# Fitting a minibinder to the amidohydrolase PncC

A surface that mixes hydrocarbon with charge poses two problems at once. A partner must cover the nonpolar groups closely enough to displace water, while leaving each charged group either solvated or suitably paired. The site considered here, on the nicotinamide-nucleotide amidohydrolase PncC from Alphaproteobacteria, is such a surface: its helices and loops present isoleucines, prolines and tyrosines among acidic and basic side chains.

The target sequence is: MKKIKNPTACIIIIGNEILSGRTIDTNKNYLCKELNIKGIDVIEVRVIKDNIKHIIDTVNQTRKKYDYIFTTGGIGPTHDDLTALSIAKAFKVKLVKNKKAIQILKKYYSSMKQPLNESREKMAFMPQGSQILYNPITKAAGFRIKNVFVMAGIPEIMIAMFKNIIKKIKHGTPDISKTILINSSETIIARDLFKIQNEFKEVEIGSYPFYTKTKKGVDIVLRSKNKNQIKQAANKIRNIIKFL

The starting minibinder, 68 residues long, is: GRMTLPIEDPDGRLNTARQIEPLGPDSKNAYYAVFDRTPNDDPSETRRVLVIFIREKGKWRYDVHPLD

Predicted complex (target, then binder):
């Protein structure tokens, strides 16, 4: 059986509010979960300041190491939003008004009978050569340049953008997991679990004790890309726990 | 509440914001929140909206975007 290497990803969270502790970041958790479900291995998460030098350095370091780079934050309408400019500098290209992005914004605000003011127009500026990433909520597009995918920081917008992105990139093979609950202590079954682990080297077997007010037990979690090995290992564990 | 903004919605009324969050590197000039909006005071038409608050030239402006 050939070992297939999954695509790798890095997530860059750009936000002073995250680094100061004022705001809990939910974007990392969402992206990690959704990428892993698709067999894309998240290797690294970085949280950095909204600062031109930090963004340039982080993007240039990570884009050379991983198959996909996802950024969130810093593409809003204010002058303090530095991500598009910083990415353009990292790739040594001009920051330009994207014709498709500005057309989408014009149509959207016209339909709401509102002007396309300077702050709204700013959101159509992106590195020359970028592909737009559609934003179905505010119509202010994100962008992709090479392996760098630049998304909004507002969770609802980031999620909406990512649902389209994930359909258009190469996936890997995610792990399958199965959980077996036992009502006894971990120490009683530990030796048998060690033996089963050695028999099924393709299956990662973990034990996770839990306690409630009225009971204690152990969750035995089996993880592998091999469904049949999981089934066989699970059957052996179940046979052992029958006699506890 | 951390901040009170005069918010007017020409199509309906904005209900209580869930949480107002900073938007961007400096929270002085931009925030966002998700509101329930109830057009024409009809609870069966309540929908979620994203409101983005931007301070420009000392005054707050807001944009309302449908979520649902």
């Amino acid at each position: 059986m050939k070992k297939i290497k999954n695509p790798t990803a890095c997530i860059i969270i750009i936000g002073n509010e995250i680094l100061s502790g004022r705001t809990i970041d939910t974007n990392k958790n969402y992206l990690c979960k959704e990428l892993n479900i698709k067999g894309i291995d998240v290797i690294e998460v970085r949280v950095i300041k909204d600062n031109i030098k930090h963004i340039i350095d982080t993007v240039n370091q990570t884009r050379k190491k991983y198959d996909y780079i996802f950024t969130t934050g810093g593409i809003g309408p204010t002058h303090d939003d530095l991500t598009a400019l910083s990415i353009a500098k990292a790739f040594k290209v001009k920051l330009v008004k994207n014709k498709k992005a500005i057309q989408i914004l014009k149509k959207y605000y016209s339909s709401m009978k509102q002007p396309l003011n300077e702050s709204r127009e700013k959101m159509a500026f992106m590195p020359q050569g970028s592909q737009i990433l559609y934003n179905p909520i505010t119509k202010a597009a994100g962008f992709r340049i090479k392996n760098v995918f630049v998304m909004a920081g507002i969770p609802e917008i980031m999620i909406a953008m990512f649902k389209n992105i994930i359909k258009k990139i190469k996936h890997g093979t995610p792990d399958i997991s199965k959980t077996i609950l036992i009502n006894s202590s971990e120490t009683i079954i530990a030796r048998d679990l060690f033996k089963i682990q050695n028999e099924f080297k393709e299956v990662e077997i973990g034990s996770y004790p839990f306690y409630t007010k009225t009971k204690k037990g152990v969750d035995i979690v089996l993880r592998s890309k091999n469904k049949n090995q999981i089934k066989q290992a699970a059957n052996k564990i179940r046979n052992i726990i029958k006699f506890l | 509440g951390r901040m009170t903004l005069p918010i007017e919605d020409p199509d309906g009324r904005l209900n209580t914001a869930r949480q107002i969050e900073p938007l961007g590197p400096d929270s002085k000039n931009a925030y966002y929140a998700v509101f329930d909006r109830t057009p024409n005071d009809d609870p069966s038409e309540t929908r979620r909206v994203l409101v983005i608050f931007i301070r420009e030239k000392g005054k707050w402006r807001y944009d309302v975007h449908p979520l649902d």

The structures and the effects on binding described here all come from computational prediction, and none from an experiment at the bench. Each design makes a mutation in the template, meaning the best design so far, and is compared with it.

## 1. Y32M

In the starting binder, Tyr32 on strand 4 rests against Ile154 and Pro155 of the target. Exchanging its ring for the flexible chain of methionine is predicted to destabilize the complex severely, and the template is unchanged. No reliable binding pose emerges, so there are no new contacts to examine. Poorer packing is a possible cause, though an unconfirmed one.

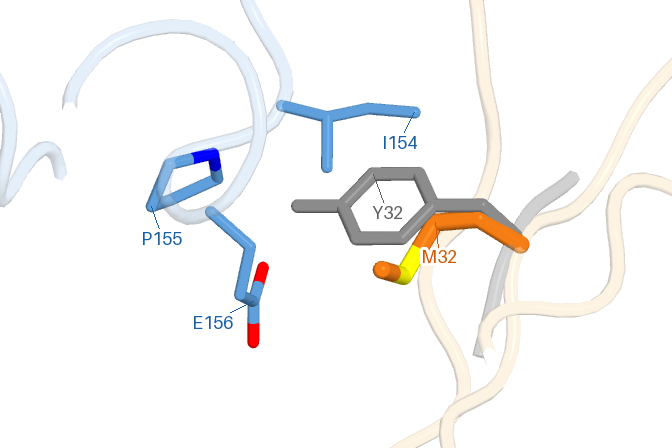
Y32M, with the old side chain in gray, the new one in orange, and target residues Ile154, Pro155 and Glu156 in blue. Dashes in these pictures mark polar contacts in a single prediction; the discussion ignores those that don't recur across predictions.

## 2. D26L

Asp26, on binder strand 3, holds its negative charge near that of the target's Asp80. With leucine in its place, the design scores far above the start and becomes the template.

Leu26 lies against target Ile154, and the surrounding contacts rearrange. Binder Pro10 meets target Met112 and Lys113, while binder Glu21 comes near the similarly charged target Glu156. The binder's Pro22, Leu23 and Pro25 give up contacts with the target's Glu17, Ile154 and Asp50, respectively. Relief of charge repulsion, new nonpolar contact and the altered pose could all contribute; this design alone cannot separate them.

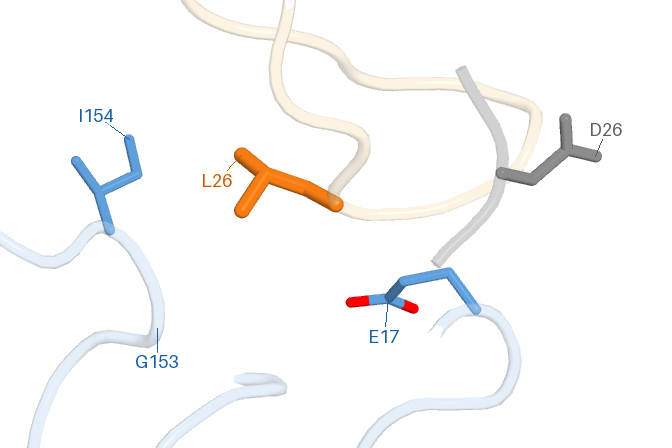
D26L near target Glu17, Gly153 and Ile154, with the old binder superimposed on the new pose.

## 3. K59E

This mutation reverses the charge of Lys59, a residue on binder strand 6 with no lasting target contact. Predicted affinity is essentially unchanged, and lysine stays. Glu59 finds no partner either, which probably explains why its sign matters so little. An added contact between binder Asn29 and target Thr78 brings no evident benefit.

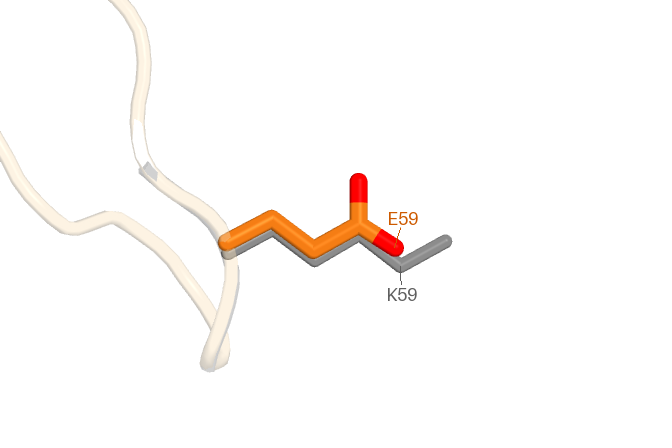
K59E, with no target residue close enough to be drawn.

## 4. D36E

Asp36 on binder strand 4 has no regular partner on the target, and glutamate lengthens it by one methylene group. The design ranks level with the template and is not adopted. The longer side chain still does not engage PncC, so the interface presumably sees little difference.

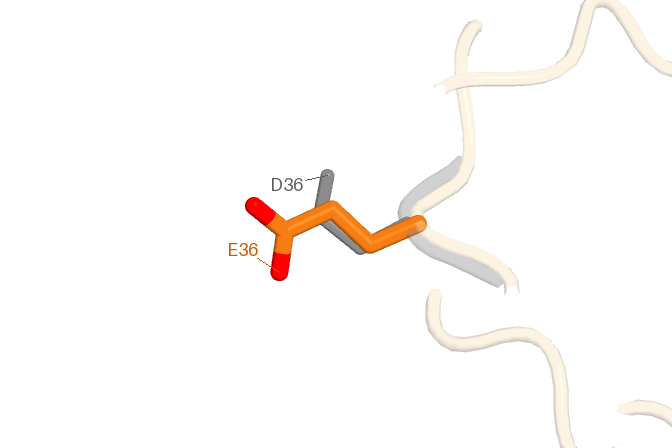
D36E, with no target residue within drawing range.

## 5. I54V

Ile54, on binder strand 5, touches the ring of target Pro77. Trimming it to valine is expected neither to help nor to hurt, so isoleucine is retained. Val54 still reaches Pro77, suggesting that either branched side chain covers the ring adequately. Binder Ser27 and Asn29 pick up contacts with target Asp80 and Thr78, respectively, with no net gain.

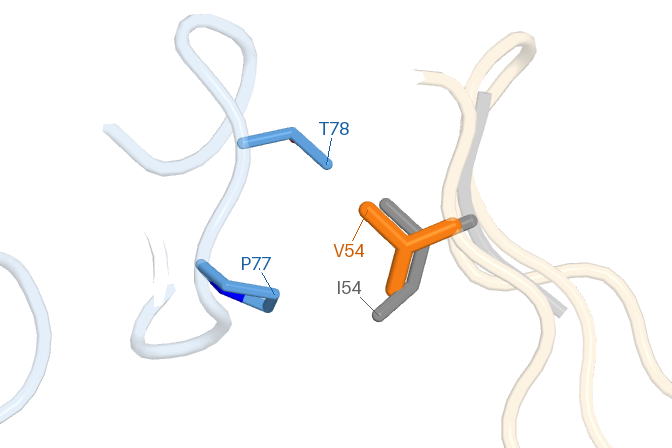
I54V beside target Pro77 and Thr78.

## 6. G24R

Gly24 on binder strand 3 has no side chain and no consistent contact with the target. When arginine replaces it, predicted affinity increases, and this design, carrying both D26L and G24R, becomes the template.

Arg24 forms a salt bridge with target Glu156. Binder Leu26 also gains contact with target Gly153, while binder Pro25 leaves target Thr23. The charge pair is the likeliest source of the gain, and it may also offset the repulsion between that same target glutamate and binder Glu21.

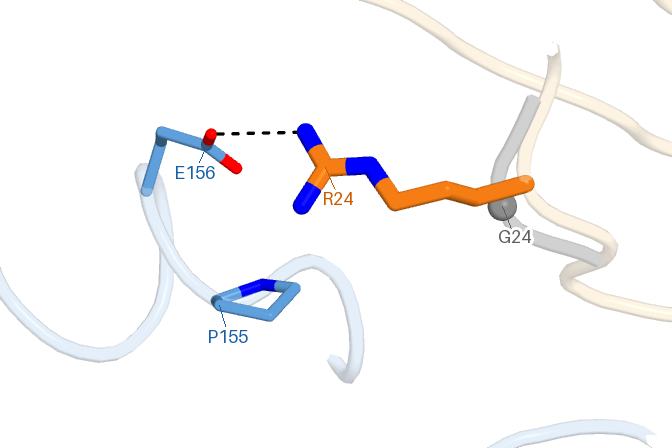
G24R with target Pro155 and Glu156.

## 7. L26A

Binder Leu26 now lies across target Gly153 and Ile154, and alanine cuts it back to a methyl group. The design scores about the same as the template, which keeps leucine. Ala26 holds on to Ile154 but loses Gly153. Since leucine's bulk appears dispensable, the earlier gain from D26L may owe more to removing the aspartate than to adding hydrocarbon.

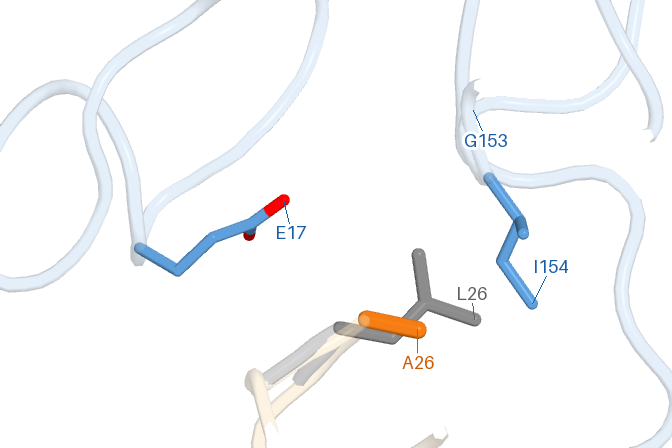
L26A near target Glu17, Gly153 and Ile154.

## 8. P66H

Pro66, on binder strand 6, only grazes target Tyr108 and Ile137. Histidine here makes no appreciable difference to the ranking and is not carried forward. His66 brushes Ile137, and binder Pro25 gains a contact with target Arg22. Position 66 seems too peripheral for either ring to contribute much.

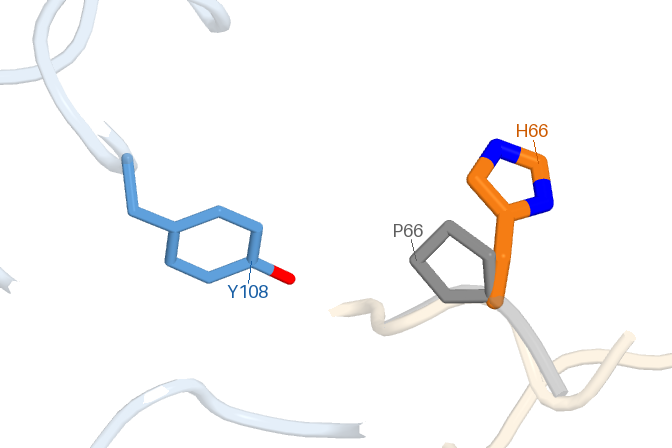
P66H beside target Tyr108.

## 9. L50K

Leu50 on binder strand 5 nestles against target Ile154 and Ile157. Substituting lysine ranks far lower, and the template keeps leucine. The prediction no longer settles on a dependable arrangement of the two proteins. A likely reason is that an ammonium group would have to shed water to sit against two isoleucine side chains, which offer it neither a countercharge nor a hydrogen bond.

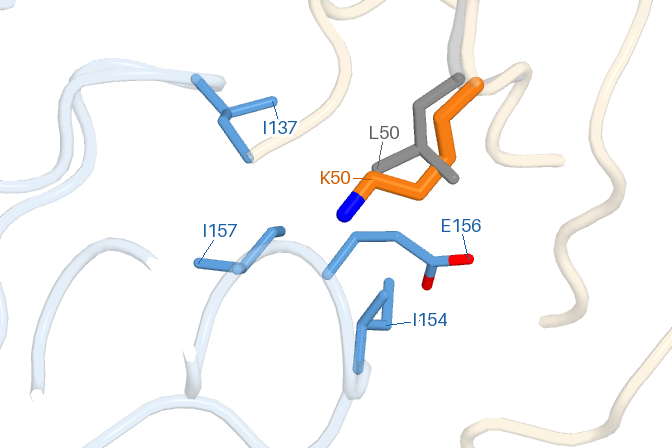
L50K superimposed on the earlier design's pose, with target Ile137, Ile154, Glu156 and Ile157.

## 10. R61T

Arg61 on binder strand 6 hydrogen-bonds to target Ser119 but also sits near the positive charge of target Arg120. Changing it to threonine leaves predicted affinity about where it was, and arginine remains.

Thr61 makes no persistent target contact. Elsewhere, binder Ile54 reaches target Thr78, and binder Asp63 forms a hydrogen bond with target Tyr109. These additions and the removal of a repulsion may roughly balance the lost bond.

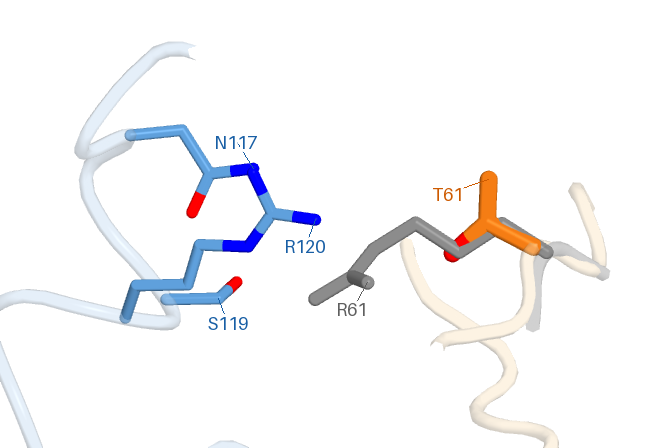
R61T with target Asn117, Ser119 and Arg120.

## 11. L26F

Here an aromatic ring replaces binder Leu26, the neighbor of target Gly153 and Ile154. The mutation is expected to hurt binding and is set aside. Phe26 touches Ile154 but not Gly153. Alanine loses the same contact without penalty, so the more plausible difficulty is fitting a large, rigid ring into this space.

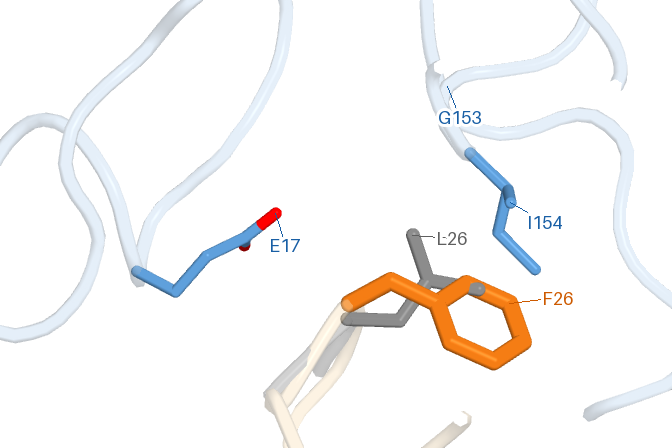
L26F near target Glu17, Gly153 and Ile154.

## 12. H65I

His65 on binder strand 6 hydrogen-bonds to target Tyr108 and fits against that residue, Ile137 and Thr138. The isoleucine design scores far below the template, so histidine stays.

Ile65 keeps the contacts with Ile137 and Thr138 but loses Tyr108 altogether. Binder Pro10 also stops packing against target Lys113, and binder Leu26 against target Gly153. The probable cause is that a branched hydrocarbon supplies neither the polar nitrogen nor the flat face of an imidazole.

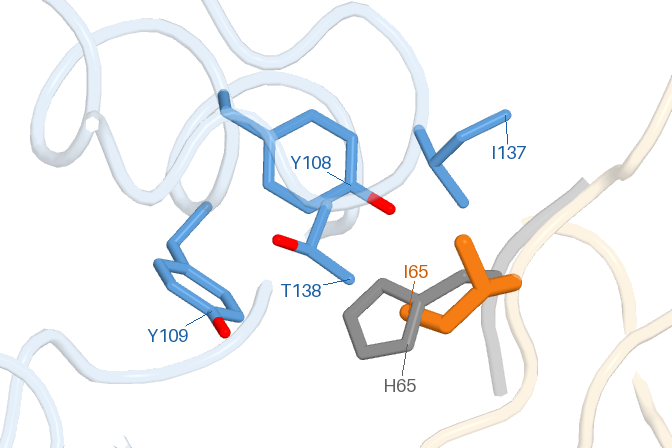
H65I among target Tyr108, Tyr109, Ile137 and Thr138.

## 13. L26N

Asparagine puts a neutral amide where binder Leu26 meets target Gly153 and Ile154. The two designs rank about equally, and the template stands. Asn26 retains only the Ile154 contact. Because asparagine is nearly the shape of aspartate but uncharged, its tolerance suggests that the starting residue's liability is negative charge rather than polarity.

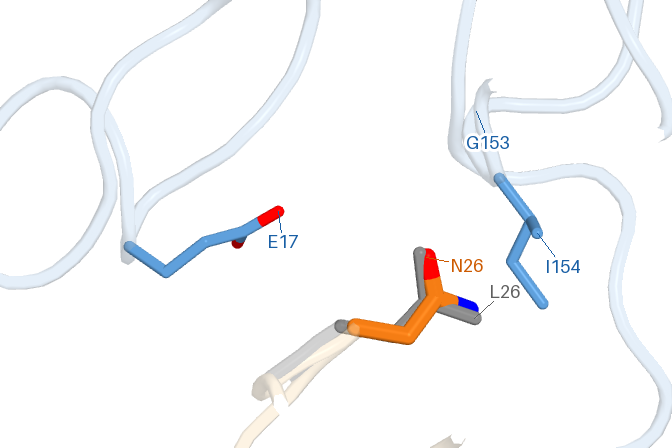
L26N near target Glu17, Gly153 and Ile154.

## 14. H65L

Leucine, which branches farther from the backbone than isoleucine, now replaces binder His65 beside target Tyr108, Ile137 and Thr138. Predicted affinity decreases sharply, and the mutation is dropped.

Leu65 touches Ile137 and Thr138 but not Tyr108, and binder Leu26 again parts from target Gly153. Two differently shaped hydrocarbons thus share the same defect. This points to the interaction with Tyr108, although it does not distinguish the hydrogen bond from the ring packing.

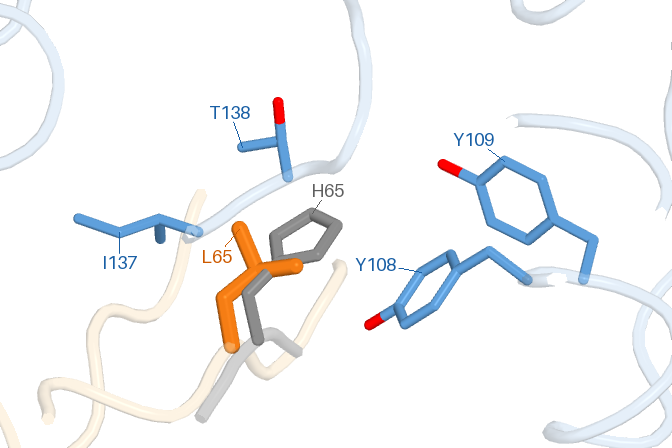
H65L among target Tyr108, Tyr109, Ile137 and Thr138.

## 15. R55M

Arg55 on binder strand 5 makes only glancing contact with target Thr78. Methionine, long but uncharged, is predicted to leave the stability of the complex much the same and is not adopted. Met55 skims Thr78 just as lightly, so the charge here apparently does little for recognition.

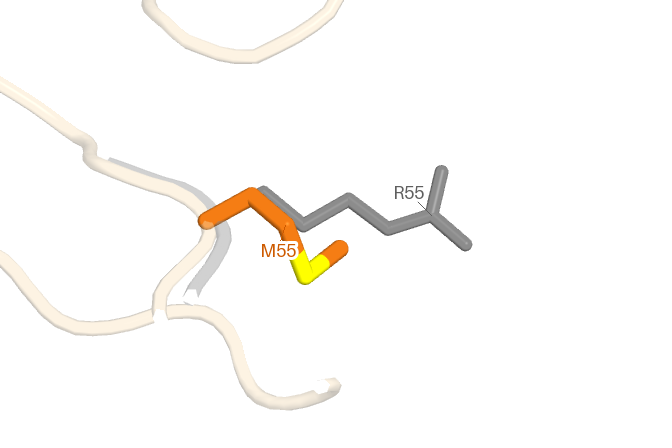
R55M, with no target residue near enough to be shown.

## 16. L67F

Leu67, in a loop at the binder's C-terminal end, leans on target Ile137. Enlarging it to phenylalanine is predicted to destabilize the complex, and leucine is kept. Phe67 maintains that contact and adds one with target Glu156, so lost contact cannot explain the result. One possibility is that the ring screens the glutamate from water without offering a polar partner.

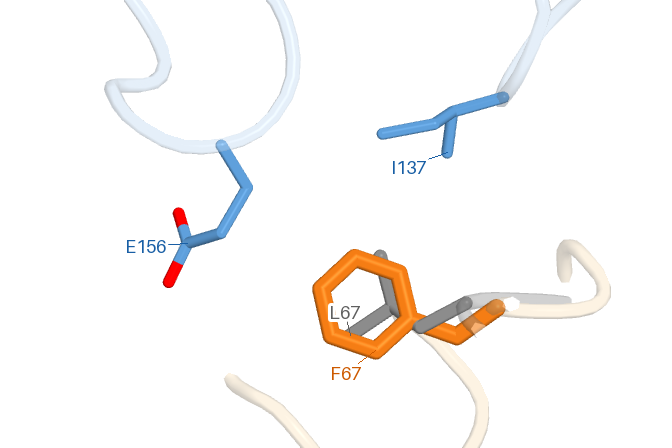
L67F with target Ile137 and Glu156.

## 17. Y32A

Alanine removes the ring with which binder Tyr32 covers target Ile154 and Pro155. The design scores on a par with the template, which retains tyrosine. Ala32 touches only Ile154; binder Pro25 gains target Arg22, and binder Leu26 loses target Gly153.

The ring therefore seems inessential in this template, and its loss is an incomplete explanation for Y32M. Methionine may fit awkwardly, or the starting binder, lacking D26L and G24R, may be less forgiving. The contacts do not settle the question.

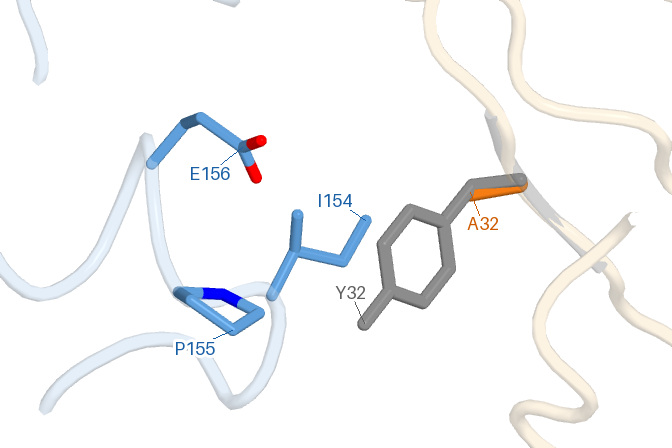
Y32A with target Ile154, Pro155 and Glu156.

## 18. P10F

Pro10, in a binder loop, sits against target Met112 and Lys113 and makes a backbone hydrogen bond to the latter. With phenylalanine there, the design ranks far lower, and proline stays. Phe10 has no sustained contact with the target. Proline's compact ring restricts the backbone and probably holds the loop in a shape that permits both the packing and the hydrogen bond.

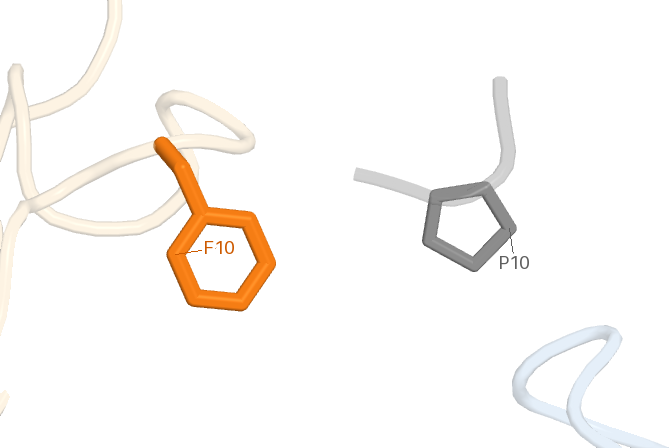
P10F, with the old binder superimposed on the new pose and no target residue close enough to be drawn.

## What the site asks of a binder

The best overall is design 6, which carries D26L and G24R and ranks far above the start, with a confidently predicted interface.

Its sequence is: GRMTLPIEDPDGRLNTARQIEPLRPLSKNAYYAVFDRTPNDDPSETRRVLVIFIREKGKWRYDVHPLD

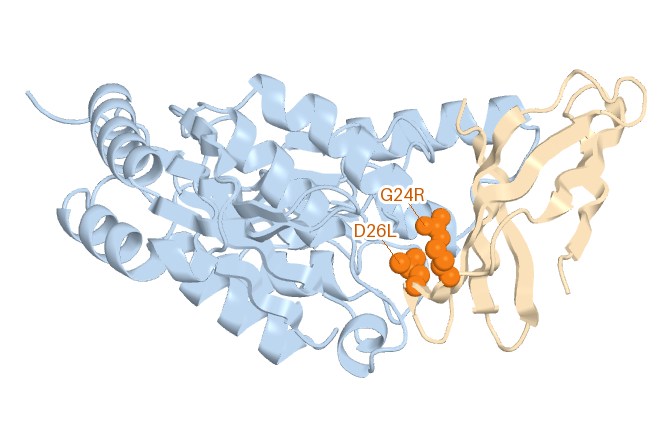
The final complex, with the target in pale blue, the binder in pale orange, and the side chains introduced by G24R and D26L as orange spheres.

The predictions favor a nonpolar cover for target Ile154 and its neighbors, supplied by binder Leu26, Tyr32, Leu50 and Ile52. Leucine is strongly preferred to lysine at position 50. Position 26 is best served by an uncharged residue of modest size, whether leucine, alanine or asparagine, while position 32 accepts alanine in the improved template.

Around this patch, the favored binder has Arg24 to pair with target Glu156, His65 to engage target Tyr108, and Pro10 to meet target Met112 and Lys113. Leucine suits position 67 against target Ile137, and either isoleucine or valine suits position 54 against target Pro77. Binder Asn29, Glu56 and Asp63 make modelled polar links to target Asp80, Ser119 and Arg120, respectively, although their importance, like that of Ile52, is untested. Binder positions 36, 55, 59, 61 and 66 tolerate the mutations tried.

In the binder, the predictions disfavor negative charge at 26, lysine at 50, aliphatic replacements at 65, phenylalanine at 10, 26 or 67, and, at least in the starting sequence, methionine at 32. On this surface they reward well-placed charge more readily than added nonpolar bulk.